# Redesigning a minibinder against a SpoIIAA-like protein

The target was a SpoIIAA-like protein from Pontibacter, or possibly one domain of it.

Target sequence: MQLLETLYLNDISRIATDRQHGILANTWLRPVEHSEMLETAERISQLLQESNIDKLLLNAMAIGKLLPYTKEWLSTTYYKSLSDLGLKKLARVLPENVFNRLSFEAVVTRAEALGCVNFEVKNFTSDEAALRWLRD

Starting binder sequence: MSVIEQIRNKTREYIPEDDEEIRWTVRHKKSDPSIYVVEFRLRKDYDLKNREKLAEFFDILDNILDEIFDLGNIEFHILYEGSDELIKLR

The two are predicted to dock like this:
């Protein structure tokens, strides 16, 4: 969405906000290593907390294949941290290709089975659709 | 060894061919033979509404895909035994 205010930008991600609707949007700009994922995840969490924002958009169109230990960390740790911060909605923008979607489905499904997800999760194929759902 | 046989070998490592809950086959897609299809047929009582069961199933499929993703253009087709309706990932 072109109306979002950019809060942070580097070669890994762009993080922007729609303060009116309480939305933080992170767009991964390329495939990332585990340490880069952790760094960006921590930044997202800090921004959610500082801004008292409870709706998150993660655009993972460019992220590529997740490594197994990255998938495990997301399932067991990160989604729980988002729940602990009081997140209400997570929109994931993913490629339509089932290959790229399966890892993301496995991660969130495992996190749900572990009781780590206390927010709504929905998948989209575009930022526009995701923002529309997050805005109600 | 053919790509079909390589996919079968890797899938077998995670789901034995005589598994009682999950049957599978590997074939070319009829509409586009350049696509390899791994078809998983679940026993009717395989409870995908149970979150732990669903997570186990997706973990198995994700592990298989990690092994075969670079062998070609791959699709996973999932259905219950006796149904022709594909189960869609969300």
């Amino acid at each position: 969405m072109q109306l979002l205010e950019t809060l942070y930008l580097n070669d890994i991600s762009r993080i922007a906000t729609d303060r009116q609707h309480g939305i933080l949007a992170n767009t991964w700009l390329r495939p990332v290593e585990h340490s880069e994922m952790l760094e960006t995840a921590e930044r997202i969490s800090q921004l959610l907390q500082e801004s008292n924002i409870d709706k998150l958009l993660l655009n993972a169109m460019a992220i590529g294949k997740l490594l197994p230990y990255t998938k495990e960390w997301l399932s067991t740790t990160y989604y729980k941290s988002l729940s602990d911060l009081g997140l209400k909605k997570l929109a994931r923008v993913l490629p339509e290709n089932v290959f790229n979607r399966l890892s993301f489905e496995a991660v969130v499904t495992r996190a749900e089975a572990l009781g780590c997800v206390n927010f709504e999760v929905k998948n989209f194929t575009s930022d526009e659709a995701a923002l529309r759902w997050l805005r109600d | 060894m053919s790509v079909i046989e390589q996919i079968r070998n890797k899938t077998r490592e995670y789901i034995p061919e005589d598994d009682e809950e999950i049957r599978w086959t590997v074939r070319h897609k009829k509409s586009d033979p350049s696509i390899y299809v791994v078809e998983f047929r679940l026993r009717k009582d395989y409870d995908l509404k149970n979150r732990e069961k669903l997570a186990e199933f997706f973990d198995i499929l994700d592990n298989i895909l990690d092994e075969i993703f670079d062998l070609g253009n791959i699709e996973f087709h999932i259905l219950y035994e006796g149904s022709d309706e594909l189960i869609k990932l969300r």

All structures and outcomes here were computed, and none was checked by experiment.

## 1. R90K

R90K had a negative predicted effect relative to the starting design, which remained the template (the best design so far). The binder's terminal Arg90 had only grazed target Glu105, Val121 and Asn123, yet with lysine the binder could not be placed reliably. Such faint contacts did not explain the result.

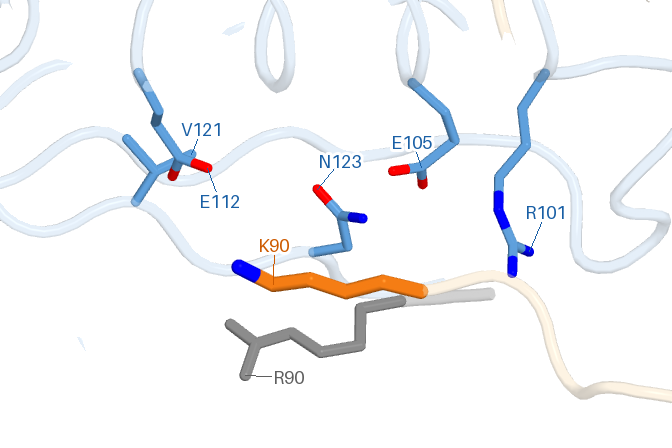
R90K, with the old side chain gray, the new one orange, and target residues including Glu105, Val121 and Asn123 blue. In every panel, a dashed line is a polar contact in that particular model; the text follows the consensus of the predictions, so the two can differ.

## 2. D62G

For D62G, the predicted effect was strongly negative. Asp62, on the binder's second helix, had formed a salt bridge with target Lys71, hydrogen-bonded to Ser103 and rested against Leu102 and Ala106. Glycine has no side chain to do this work, which probably explains why no convincing complex emerged.

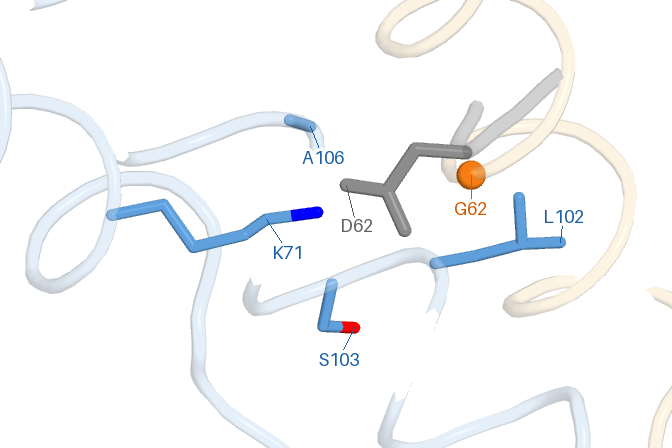
D62G with target Lys71, Leu102, Ser103 and Ala106.

## 3. F69R

The predicted effect of F69R was positive, and this variant became the template. Phe69, on the second helix, had lain against target Phe99, which arginine merely brushed. Elsewhere, binder Arg90 gained contact with target Asn123. Trading away aromatic packing offered no obvious reason for the improvement.

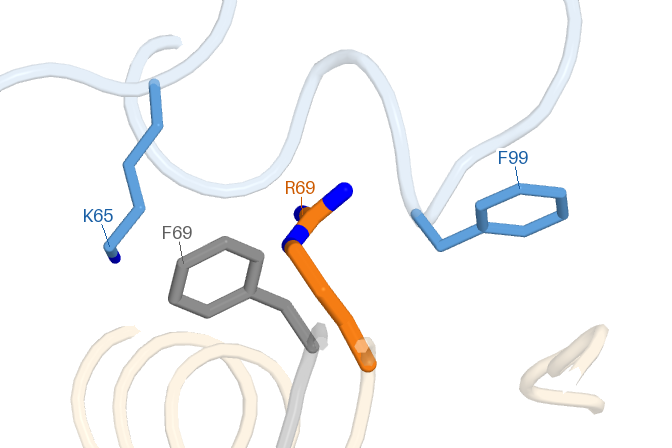
F69R beside target Lys65 and Phe99.

## 4. D59L+D66L

D59L+D66L produced a large negative predicted effect. On the binder's second helix, Asp59 had formed salt bridges with target Lys71 and Arg110, while Asp66 had touched target Lys65. With leucines, the binding arrangement became uncertain. Removing acids opposite a basic patch was a plausible cause, though neither edit was tested alone.

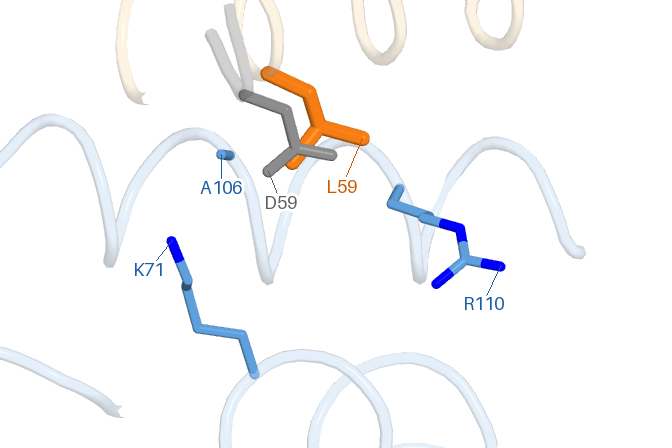
D59L with target Lys71, Ala106 and Arg110.

## 5. D59Q+D62Q

With D59Q+D62Q, the predicted effect was sharply negative. Binder Asp59 had paired with target Lys71 and Arg110, and binder Asp62 with target Lys65 and Lys71. Glutamine can hydrogen-bond but carries no charge, so the lack of a dependable complex suggested that polarity alone was insufficient at one or both positions.

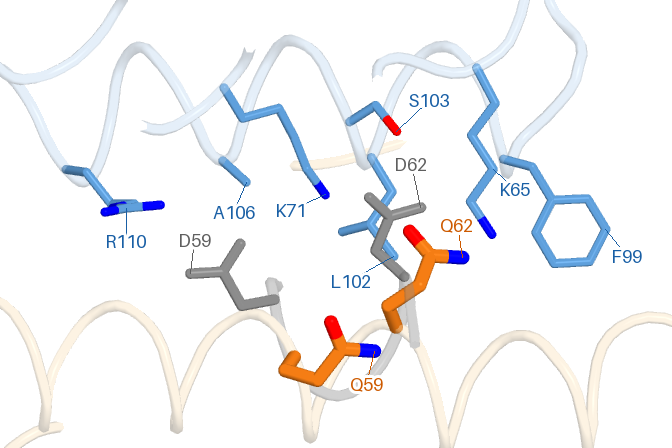
D59Q+D62Q amid target Lys65, Lys71, Ser103 and Arg110.

## 6. L65F

L65F was negative in its predicted effect. Leu65, on the binder's second helix, had contacted target Phe99 and Leu102. Phenylalanine kept only the former, although binder Phe76 now reached target Phe99 too. The larger, stiffer ring may have fitted this spot poorly.

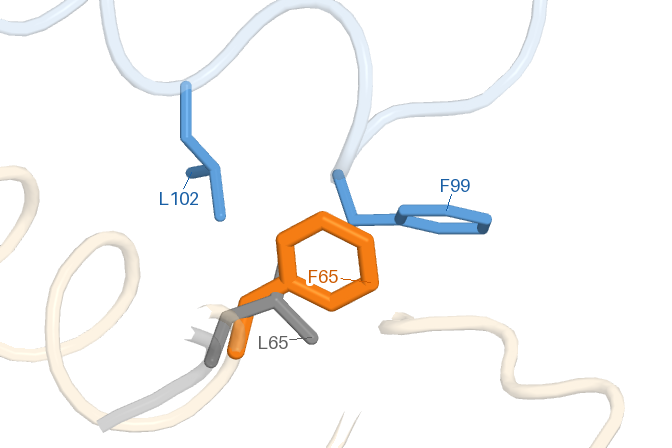
L65F next to target Phe99 and Leu102.

## 7. A55D+E75V

A55D+E75V had a strongly negative predicted effect. Ala55, on the binder's second helix, had nestled against target Thr109 and Arg110, whereas Glu75, on its third strand, had made no lasting contact. The variant found no reliable placement. Aspartate may have crowded the alanine's site, but an effect of Val75 on the fold could not be excluded.

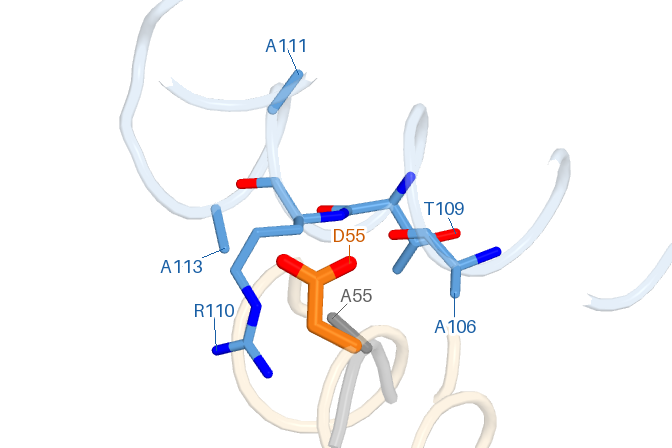
A55D, overlaid on the template's pose, near target Thr109 and Arg110.

## 8. R51K+D59T

R51K+D59T gave a positive predicted effect, and both second-helix edits entered the template. Lys51 kept contact with target Ala113 but lost arginine's contact with Thr109 and salt bridge to Glu112. Binder Thr59 gave up the bridges to target Lys71 and Arg110 and only skimmed Ala106.

Meanwhile, binder Asp66 picked up a salt bridge to target Lys71, binder Asp62 met target Ala106, and binder Arg90 shifted its packing from target Val108 to Glu105. These adjustments may have outweighed the losses. Asp59 was evidently replaceable, at least in this pairing.

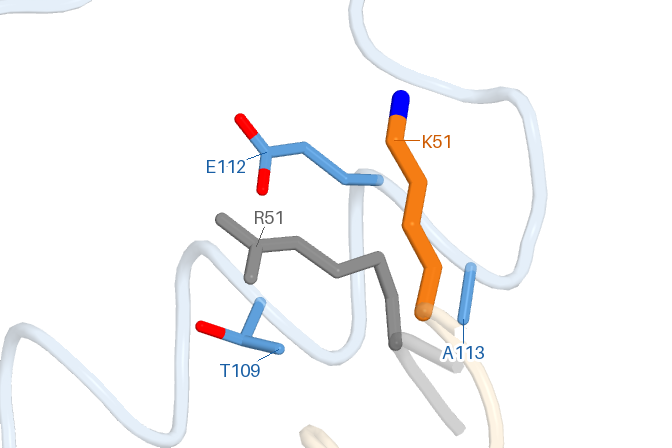
R51K with target Thr109, Glu112 and Ala113.

## 9. T25S+R69E

The predicted effect of T25S+R69E was roughly neutral, so the template stood. Position 25, on the binder's first strand, had no steady partner on the target before or after. Binder Glu69 preserved arginine's contacts with target Lys65 and Phe99 and added a salt bridge to that lysine, while binder Leu89 reached target Glu105. Exposed charge pairs often add little because water competes for both partners.

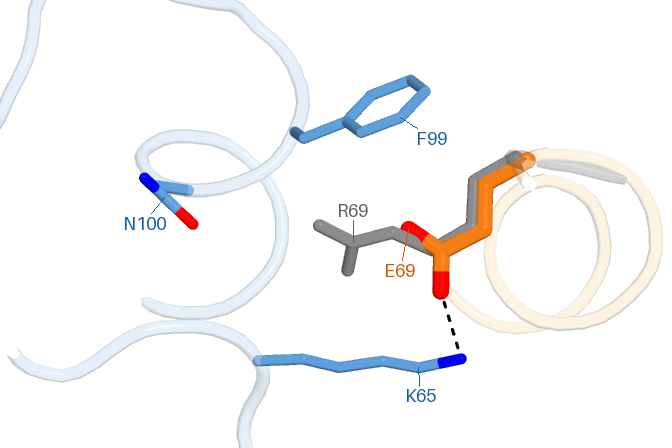
R69E near target Lys65, Phe99 and Asn100.

## 10. D62T+F76D

For D62T+F76D, the predicted effect came out negative. Binder Thr62 still touched target Leu102 but lost aspartate's links to Lys71, Ser103 and Ala106. On the binder's third strand, Asp76 met target Val98 in place of Leu102. Either the missing polar bonds or a charge set against a nonpolar surface could have been responsible.

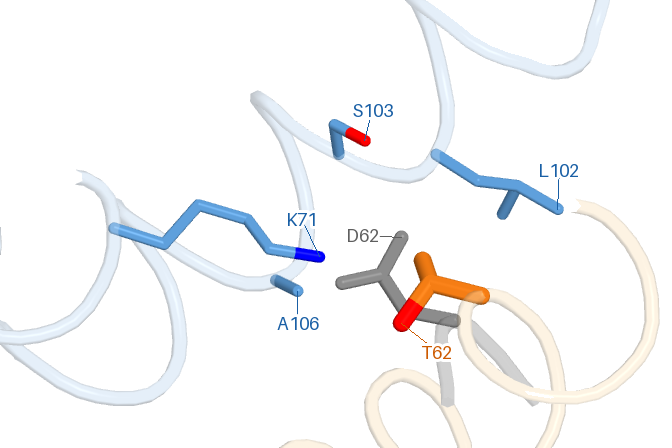
D62T with target Lys71, Leu102, Ser103 and Ala106.

## 11. R69F+R90M

R69F+R90M carried a negative predicted effect. Binder Phe69 contacted target Lys65 and Phe99, as arginine had. Binder Met90 lay against target Leu102 and Glu105, but lacked arginine's salt bridges to Glu105 and Glu112 and its backbone hydrogen bonds with Arg101 and Asn123. Those losses looked costly, although undoing F69R may also have contributed.

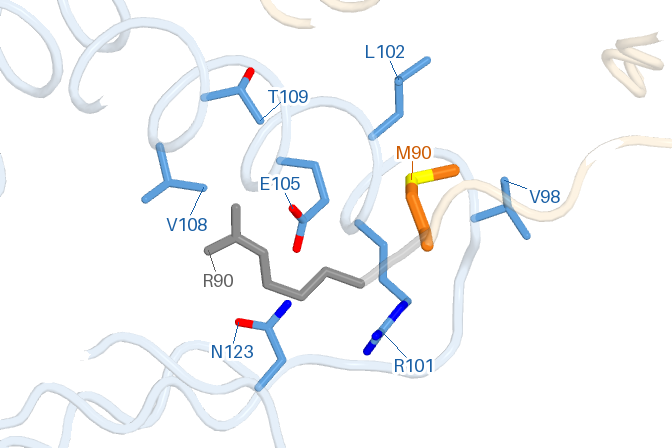
R90M among target Arg101, Leu102, Glu105 and Asn123.

## 12. R90P

R90P had a markedly negative predicted effect. Proline at the binder's end retained a backbone hydrogen bond with target Arg101, but lost the one with Asn123 and the salt bridges to Glu105 and Glu112. Together with R90K, this suggested that arginine's reach and branched hydrogen-bonding tip mattered beyond charge alone.

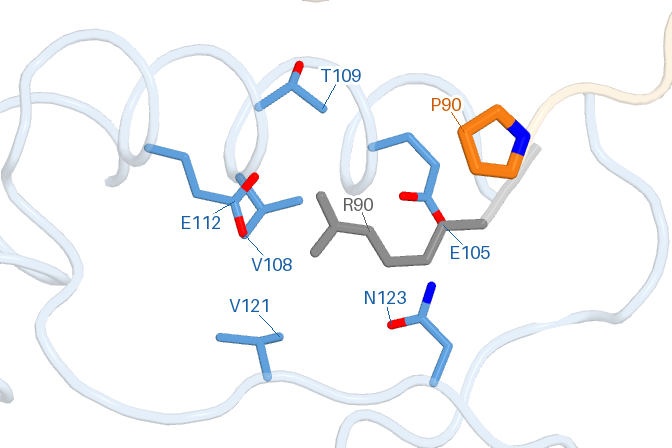
R90P near target Glu105, Glu112 and Asn123.

## 13. F76I

F76I was positive in its predicted effect and was carried forward. On the binder's third strand, phenylalanine had touched target Leu102, whereas isoleucine settled against Val98. Binder Ile74 also gained contact with target Phe99, and binder Asp62 added packing against target Lys71. A smaller, still hydrophobic side chain may have let the surfaces sit together more snugly.

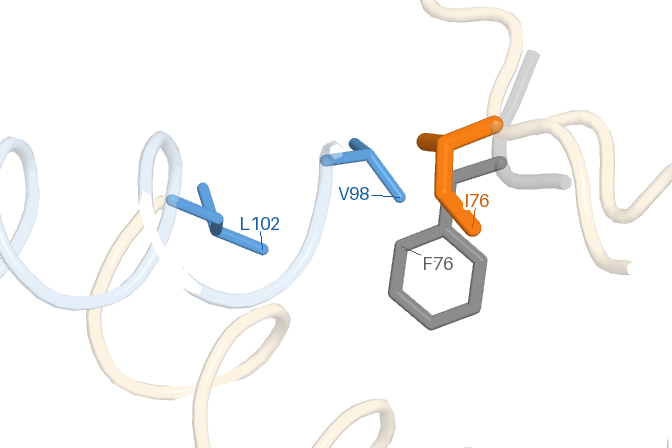
F76I beside target Val98 and Leu102.

## 14. L54F

The predicted effect of L54F was heavily negative. Leu54, on the binder's second helix, had leaned on target Thr109, and with phenylalanine no trustworthy complex was obtained. The ring may have been too bulky for the space between the helices.

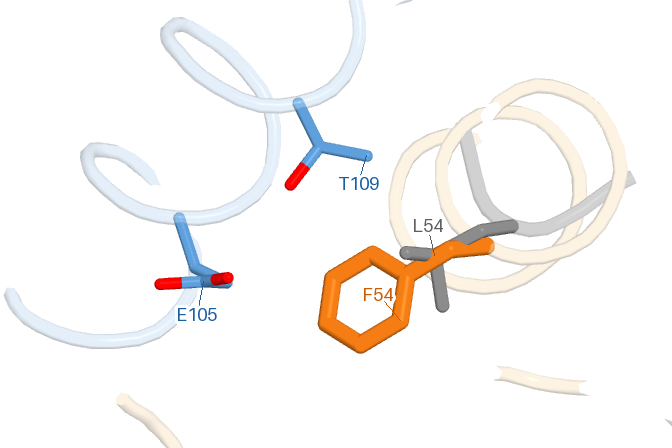
L54F with target Glu105 and Thr109.

## 15. E52N+L65G

E52N+L65G yielded a positive predicted effect and became the template. On the binder's second helix, residue 52 only grazed target Ala113 in either form. Gly65 shed leucine's packing against target Val98, Phe99 and Leu102, keeping just a faint touch on Phe99.

However, binder Ile68 and Ile76 now reached target Phe99, and binder Arg69 hydrogen-bonded to target Asn100, although binder Phe58 left target Thr109. Glycine usually destabilizes helices, but here it may have made room for its neighbours. Neither edit could be credited separately.

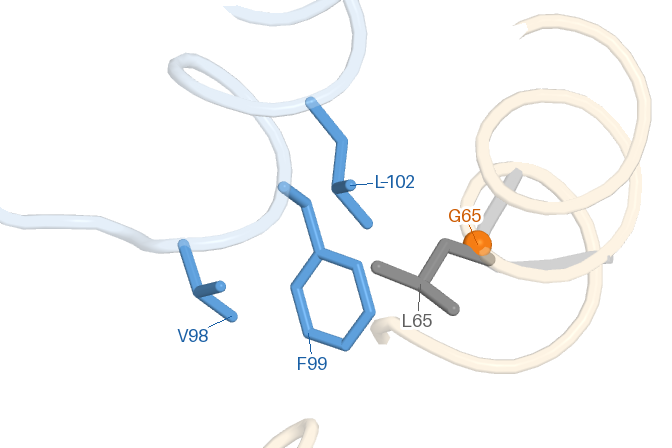
L65G facing target Val98, Phe99 and Leu102.

## 16. D62L+L89Q

With D62L+L89Q, the predicted effect was strongly negative. Binder Asp62 had bonded to target Lys71 and Ser103, and Leu89, in the binder's terminal loop, had rested on target Arg101 and Leu102. The variant had no well-defined position on the target. Losing the aspartate was a likely cause, given D62G, but the share due to Gln89 was unknown.

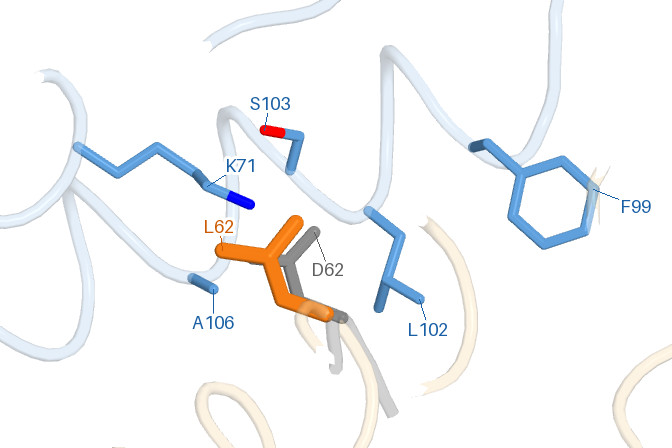
D62L near target Lys71, Leu102 and Ser103.

## 17. I74V+L89Y

I74V+L89Y was about neutral in predicted effect and was not retained. Val74, on the binder's third strand, preserved the contact with target Phe99. Binder Tyr89 kept target Leu102 and exchanged Arg101 for Glu105. Binder Ile76 lost target Phe99, and binder Arg90 lost a backbone hydrogen bond with target Glu105, apparently at little net cost.

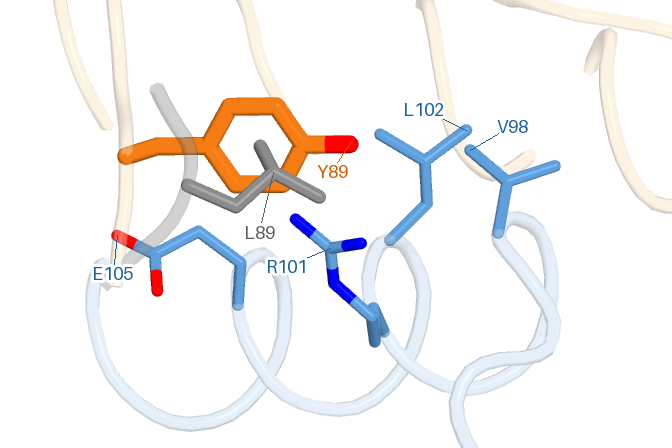
L89Y with target Arg101, Leu102 and Glu105.

## 18. A55S

A55S had essentially no predicted effect, leaving the template unchanged. Binder Ser55 kept alanine's contact with target Thr109 but not Arg110, while binder Arg90 gained a backbone hydrogen bond with target Arg101. Serine was presumably small enough to fit.

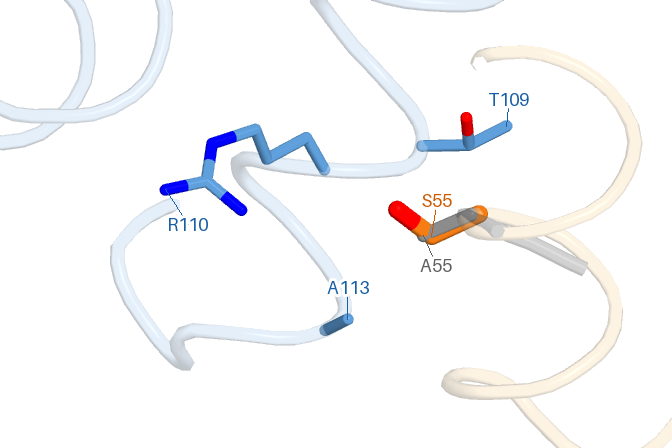
A55S beside target Thr109, Arg110 and Ala113.

## 19. D62P

For D62P, the predicted effect was large and negative. Proline could not supply binder Asp62's salt bridge to target Lys71 or its hydrogen bond to Ser103, and it may also have bent the second helix. No credible complex resulted, and the template was kept.

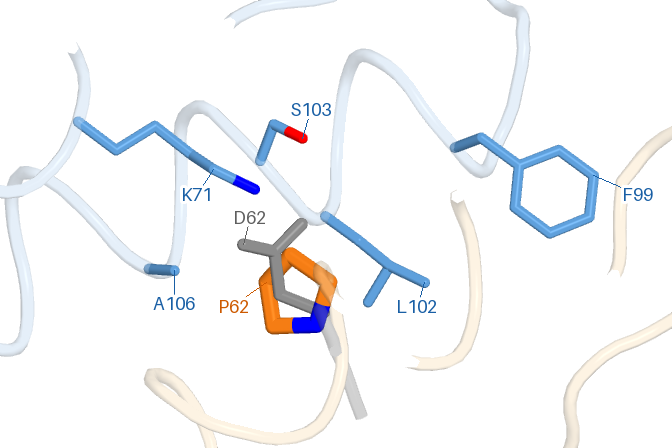
D62P with target Lys71, Leu102 and Ser103.

## The resulting design

Variant 15 was the best overall, with a predicted interface far better than the starting one. It carried R51K+E52N+D59T+L65G+F69R+F76I.

Final binder sequence: MSVIEQIRNKTREYIPEDDEEIRWTVRHKKSDPSIYVVEFRLRKDYDLKNKNKLAEFFTILDNIGDEIRDLGNIEIHILYEGSDELIKLR

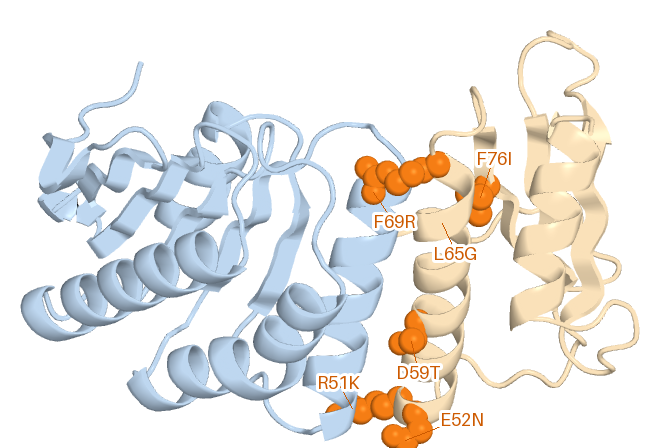
The final complex, with the target pale blue, the binder pale orange and side chains that differ from the start as orange spheres.

## What this target wants from a binder

The predictions favored aspartate at binder position 62, facing target Lys71 and Ser103, and arginine at binder position 90, near target Glu105 and Glu112. Every variant that replaced either fared worse. Binder Asp66 also paired with target Lys71, whereas the acid at binder position 59 could be spared.

The target's nonpolar patch of Val98, Phe99 and Leu102 was best covered by binder Phe58, Leu61, Ile68, Ile74, Ile76 and Leu89. In the binder, isoleucine outperformed phenylalanine at 76, as arginine did at 69, where glutamate did about as well as arginine in a paired edit. Glycine at 65 was favored alongside Asn52. Opposite target Thr109, the predictions favored binder Leu54 and a small residue at 55, either alanine or serine.

They argued against phenylalanine at binder positions 54 and 65 and, less certainly because the edits came in pairs, against aspartate at 55 or 76 and leucines at both 59 and 66.